# Shaping a minibinder for an ArsC/Spx/MgsR family protein

The target is an ArsC/Spx/MgsR family protein from Lactococcus petauri, possibly a single domain of it.

Target sequence: MIKIYYRRQCHSSKQAIQWLKKHEIPFELITINKLPKEELLRLLPLTDRGFNTFLRRPGKDGGDIQFLTTKLMGLKYNDAVEFLHKTPQLLKTPLIVEEDKFFIGYNNEEIRQFIPSVQRQRKLW

Starting minibinder, 63 residues: MSLLEEMKEARRTIKSLAEFFDYYRRRFGGVDSIEVLIEIMKDDFTAKEANEMMELYHDYKRR

Predicted complex (target, then binder):
Amino acid sequence: MIKIYYRRQCHSSKQAIQWLKKHEIPFELITINKLPKEELLRLLPLTDRGFNTFLRRPGKDGGDIQFLTTKLMGLKYNDAVEFLHKTPQLLKTPLIVEEDKFFIGYNNEEIRQFIPSVQRQRKLW
Amino acid sequence: MSLLEEMKEARRTIKSLAEFFDYYRRRFGGVDSIEVLIEIMKDDFTAKEANEMMELYHDYKRR
């Protein structure tokens, strides 16, 4: 089952949800603040960018995101995971997950990895 | 001394993360799983250092 961890005022989250609905792909919709700590622990080792894969970039203002990200980067790994779990505003959305297959944000090509194998028997598209 | 304790002690001596990763590789005869690496990192490495270790590990696995 595909899980989408999303934020309500996130355009990329809306795009990913609409794409999965259009292709009739079943998914579970979960608000980003309910992302389990265990999911973070499981996903972090799967990427070569570590914490950076999951983090929002600061806007032009920098603001709280930049401060909190700087604080996170100085924490020990275990404490950093706990901090990120308790501070979901730092997390980039949507986080789209099926087992060890995951993708963050919306990209038309990367989201296609969730199309069932039967629909992708030939790479003609 | 346990393997985990050995690696934590080596980290105190070897400050370069690339050199530490090389030591870890040699000690284990390669790197098949990140799980031991995570156990070493979780209390002794910052998130910034862990990012570098993740890059080193995944770069090694792609070879």

The site comprises two stretches of helix and loop, target Leu44 to Asn52 and Leu72 to Ala80. The binder meets it with helix 3, helix 4 and the loop between them. Every structure and binding verdict here comes from computation rather than experiment.

Each mutant is built on the running best, initially the starting design, and compared with it. Residues belong to the binder unless marked as the target's.

## The loop and its flanking helices

Problem: What does Asp43Ala/Lys48Arg/Met54Glu do?

Solution: It is predicted to be harmful. Asp43 only grazed the target, and Arg48 keeps the contacts of Lys48. Glu54, however, loses methionine's packing on target Tyr77, and its charge probably suits this largely nonpolar patch poorly.

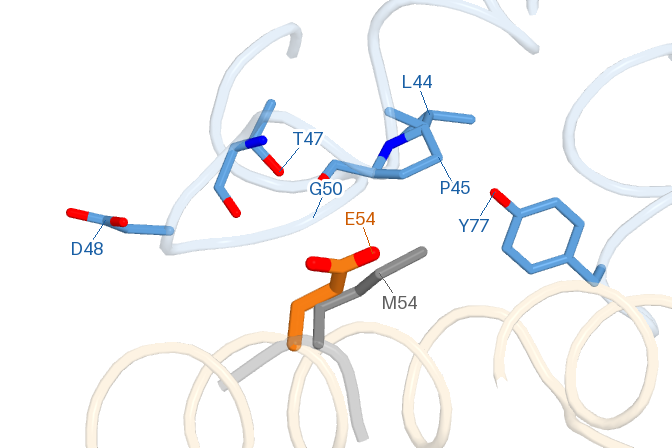
Met54Glu near target Pro45, Gly50 and Tyr77, with the old side chain gray, the new one orange and target residues blue. In every panel, a dashed line is a polar contact in that particular model; the text counts only contacts that most of the models share.

Problem: How does Asp43Arg/Thr46Ser/Ala47Met fare?

Solution: A much weaker binder is expected, with no reliable pose. Thr46 rested on target Gly74, while Ala47 nestled against target Phe51, Leu72 and Met73. Methionine may be too long for that space.

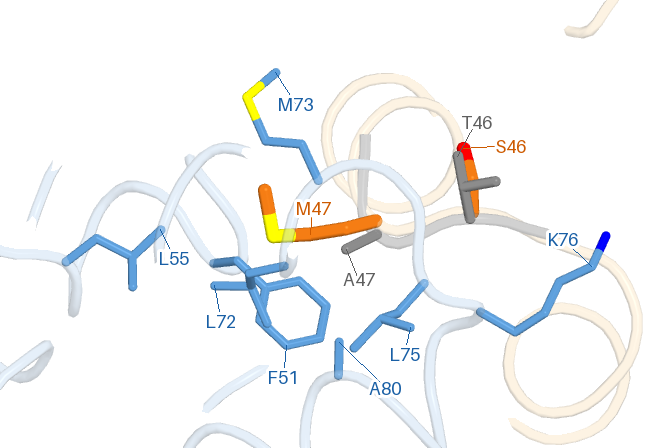
Ala47Met and Thr46Ser near target Phe51, Leu72 and Met73.

Problem: What about Met41Val/Lys42Leu/Ala47Arg/Asn51His?

Solution: The set is predicted to be very harmful, leaving the docking uncertain. Arginine brings bulk and charge to alanine's hydrophobic niche, and histidine may not reproduce Asn51's hydrogen bond to the target Phe51 backbone.

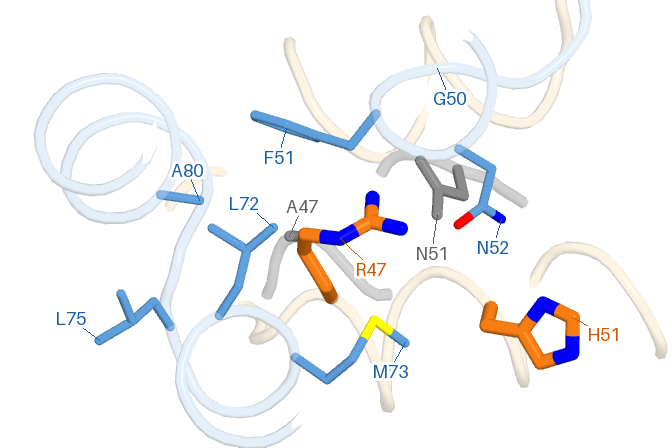
Ala47Arg and Asn51His near target Phe51, Leu72 and Met73.

Problem: Does Ile38Ser/Phe45Leu/Ala47Val improve the fit?

Solution: This mutant is expected to be a weaker binder. Val47 keeps alanine's contacts, and Leu45 keeps the backbone hydrogen bond to target Tyr77. Small, polar Ser38 loses isoleucine's packing on that tyrosine, and Lys48 stops packing on target Met73. Either loss could matter.

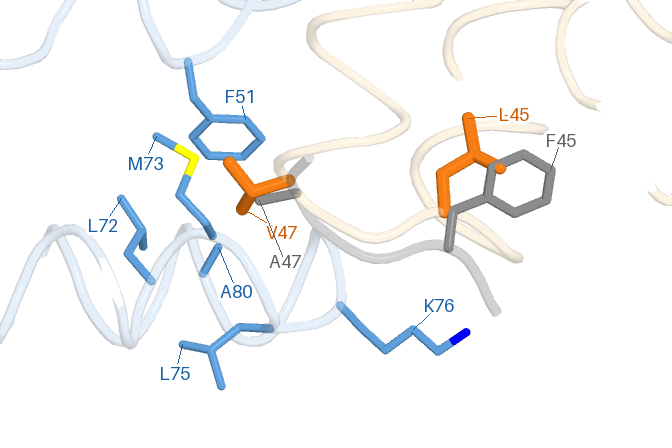
Ala47Val and Phe45Leu near target Phe51, Leu72 and Met73.

Problem: What follows from Ile34Ser/Ile38Phe/Thr46Ile?

Solution: Predicted binding is far weaker, and no dependable complex emerges. Both isoleucines lay against target Pro45. Serine offers less nonpolar surface, while phenylalanine may crowd the spot.

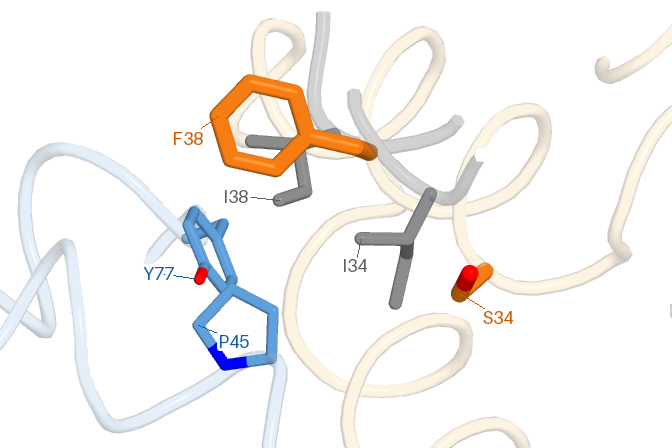
Ile38Phe and Ile34Ser, overlaid on the earlier pose, near target Pro45 and Tyr77.

Problem: And Ile34Leu/Thr46Trp/Asn51Glu/Glu55His?

Solution: These mutations are predicted to be very harmful, with no trustworthy pose. Tryptophan is far larger than the threonine beside target Gly74, and glutamate lacks the amide donor that Asn51 probably offers the target backbone.

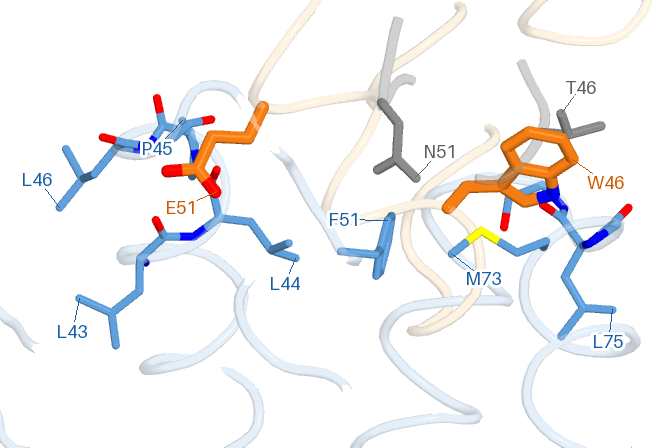
Asn51Glu and Thr46Trp, overlaid on the earlier pose, near target Phe51 and Gly74.

## The face of helix 4 and the loop before it

Problem: What is the effect of Val36Leu/Lys48Glu/Met54Phe?

Solution: It is predicted to be helpful, and this mutant becomes the running best. Phe54 keeps methionine's packing on target Pro45, Gly50 and Tyr77 and also reaches target Leu44, while Asn51 now rests on target Gly50. Leu36 makes no lasting contact, and Glu48 retains lysine's contacts. The broad ring is thus the likeliest contributor, though it is not tested alone.

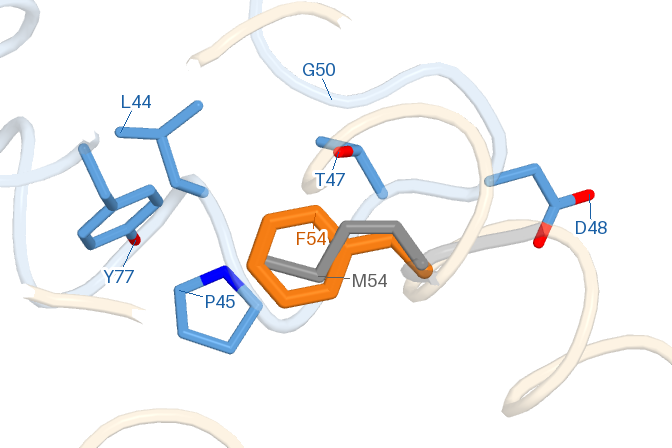
Met54Phe near target Leu44, Pro45, Gly50 and Tyr77.

Problem: Where does Phe45Val/Thr46Tyr/Phe54Glu/His58Tyr lead?

Solution: To an expected much weaker binder, without a credible pose. Glutamate replaces the ring on the nonpolar patch. Tyrosine may also be unable to copy His58's hydrogen bonds to the backbone of target Pro45 and Thr47.

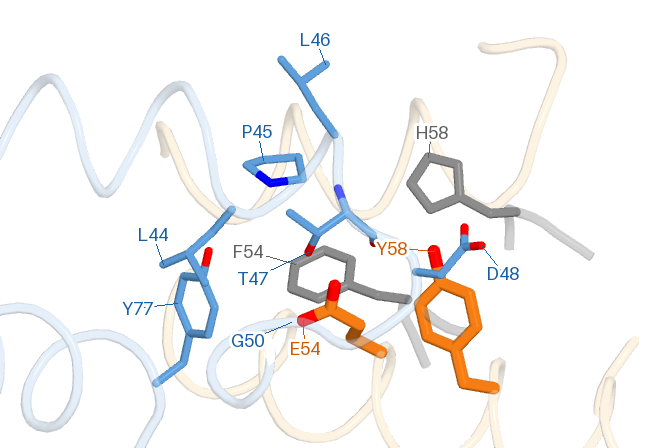
Phe54Glu and His58Tyr, overlaid on the earlier pose, near target Pro45, Thr47 and Tyr77.

Problem: How does Asp44Thr/Phe45Tyr/Ala50Arg/Asn51Trp compare?

Solution: Great harm is predicted, and the binder's placement becomes uncertain. Ala50 sat against target Tyr77, and Asn51 against target Gly50 and Phe51. Such large replacements plausibly push the surfaces apart.

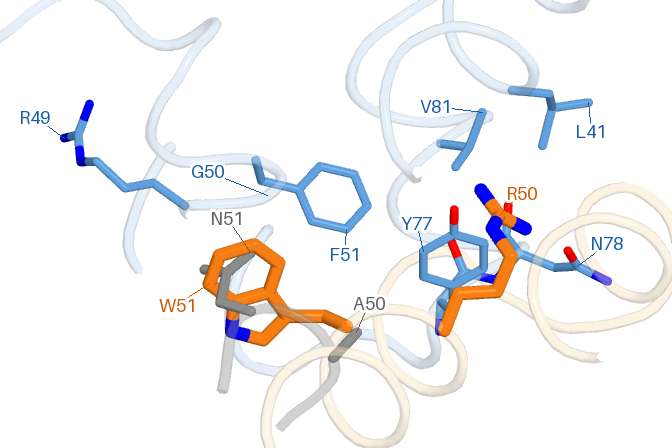
Asn51Trp and Ala50Arg, overlaid on the earlier pose, near target Gly50, Phe51 and Tyr77.

Problem: What happens with Phe45Asp/Ala47Asp/Glu55Ile/Arg62Lys?

Solution: The mutant is expected to bind far more weakly and has no convincing pose. Asp47 would bury a charge in alanine's hydrophobic niche, which is usually costly. The arginine that formed a salt bridge with target Asp48 also goes.

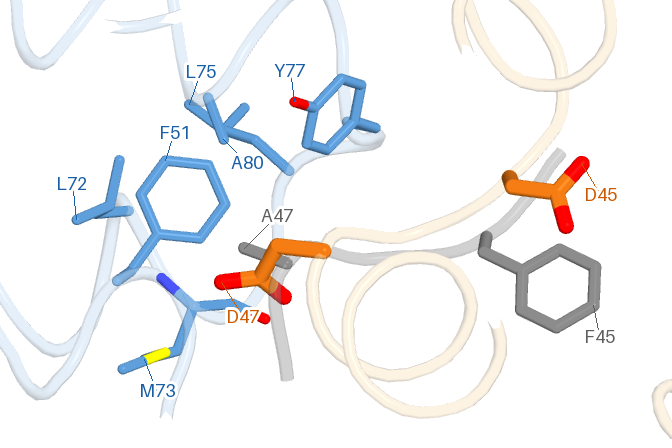
Ala47Asp and Phe45Asp near target Phe51, Leu72 and Tyr77.

Problem: What of Phe45Trp/Ala47Trp/Ala50Val?

Solution: This combination is predicted to be very harmful, and docking is unreliable. Every side chain grows, including both alanines that pressed against the target. They stay hydrophobic, so crowding is a reasonable suspect.

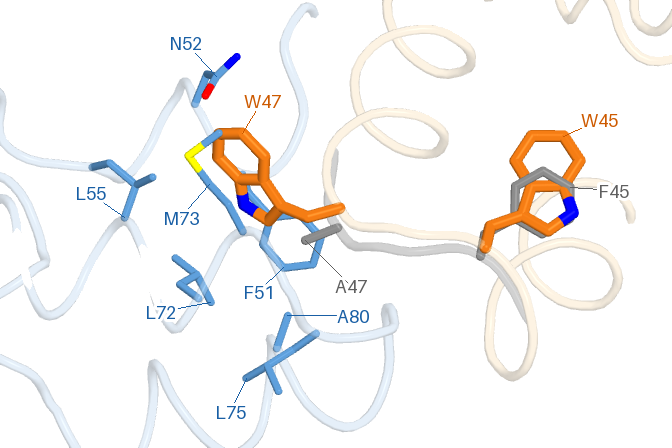
Ala47Trp and Phe45Trp near target Phe51, Leu72 and Met73.

## Around the rim and back to the center

Problem: Does Phe45Pro/Glu48Gln/Arg62Lys change the picture?

Solution: A weaker binder is expected. Pro45 keeps the backbone bond to target Tyr77 and packs on it, and Met41 and Asp44 gain contacts. But Gln48 stops packing on target Met73, and Lys62 gives up the salt bridge to target Asp48. Ile38 and Lys42 also lose hold of target Pro45 and Asn78, respectively. The losses apparently outweigh the gains.

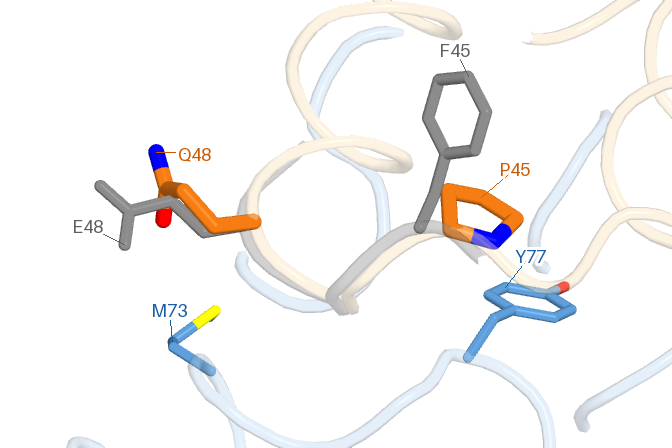
Phe45Pro and Glu48Gln near target Met73 and Tyr77.

Problem: What does Ser16Asp/Leu17Val/Ile34Leu/Asp44Asn bring?

Solution: It is expected to be a stronger binder and takes over as the running best. Positions 16 and 17 make no steady target contact, Leu34 packs on target Pro45 as isoleucine did, and Asn44 loses aspartate's hydrogen bond to target Lys76. The contacts do not explain the gain.

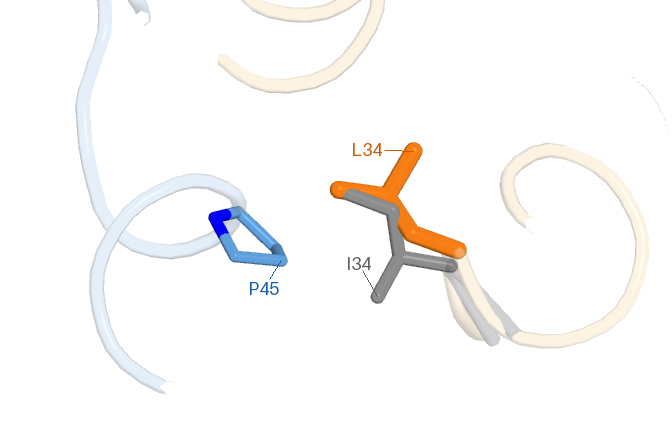
Ile34Leu beside target Pro45.

Problem: How does Leu34Met/Asp43Glu/Asn51Val/Phe54Leu turn out?

Solution: It is predicted to be harmful. Val51 loses the hydrogen bond to target Phe51 and touches target Asn52 instead. Leu54 keeps only target Pro45 from the ring's patch, suggesting that hydrophobicity without breadth falls short. Further along, Glu55 and His58 lose hydrogen bonds to target Asp48 and Thr47, respectively.

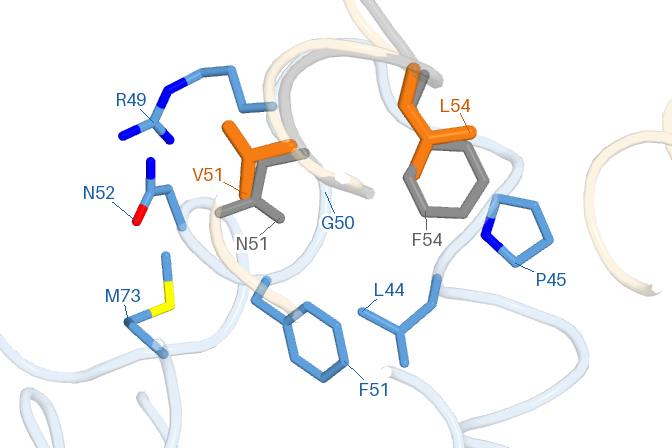
Asn51Val and Phe54Leu near target Pro45, Gly50 and Phe51.

Problem: What results from Lys42Leu/Asn44Tyr/Glu48Leu/Phe54Trp?

Solution: The set is predicted to be harmless but no real improvement, so the running best stands. Trp54 gains a hydrogen bond to target Tyr77 but leaves target Leu44 and Gly50. Leu42 and Met41 add packing on that tyrosine, while Leu34 and Asn51 lose some packing. These changes seem to cancel.

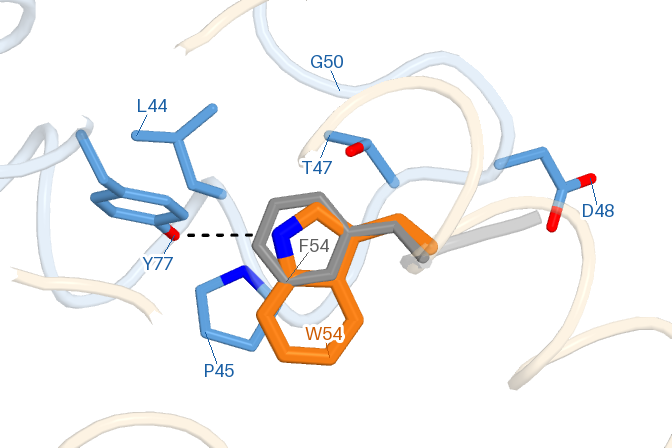
Phe54Trp near target Leu44, Pro45, Gly50 and Tyr77.

Problem: What does Met41Thr/Glu55Lys/Arg62Val do?

Solution: Expect a weaker binder. Thr41 packs on target Tyr77, but target Asp48 loses both its backbone bond with position 55 and its salt bridge with position 62. It now lies near the binder's Asp59, where like charges probably repel. Phe54 also slips off target Leu44.

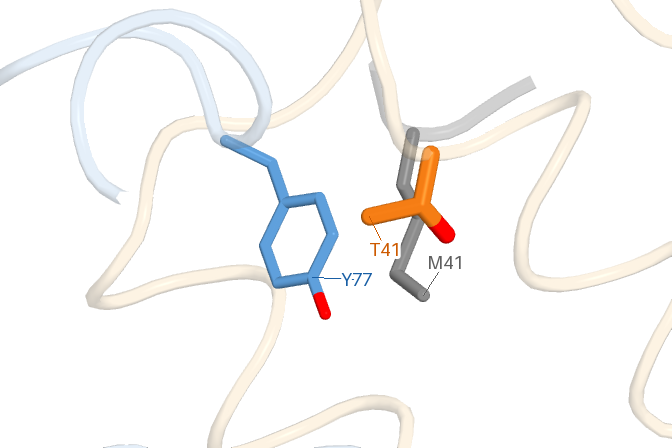
Met41Thr beside target Tyr77.

## The whole interface

The overall best carries Val36Leu/Lys48Glu/Met54Phe and Ser16Asp/Leu17Val/Ile34Leu/Asp44Asn. It is expected to be a much stronger binder than the starting design, and its interface is modelled with confidence.

Final sequence: MSLLEEMKEARRTIKDVAEFFDYYRRRFGGVDSLELLIEIMKDNFTAEEANEMFELYHDYKRR

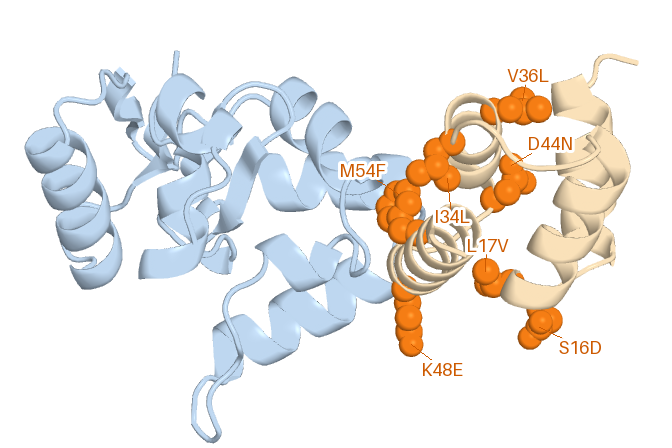
The final complex, with the target pale blue, the binder pale orange and side chains that differ from the start as orange spheres.

Because mutations always come in groups, the preferences at each position are inferences. The predictions favor a broad aromatic residue at 54, with phenylalanine spanning target Leu44, Pro45, Gly50 and Tyr77, and aliphatic residues at 34 and 38 against target Pro45. They favor small side chains where the surfaces meet closely: Thr46, Ala47 and Ala50.

Asn51 and His58 supply hydrogen bonds to the target backbone, and Arg62 pairs with target Asp48. Positions 42, 45, 47, 48 and 55 bond through their own backbones, so the shape of the loop and helices probably matters too, although 48 keeps its bond with varied side chains.

The predictions argue against bulk at 46, 47, 50 and 51, charge at 47 or 54, and leaving target Asp48 without a positive partner.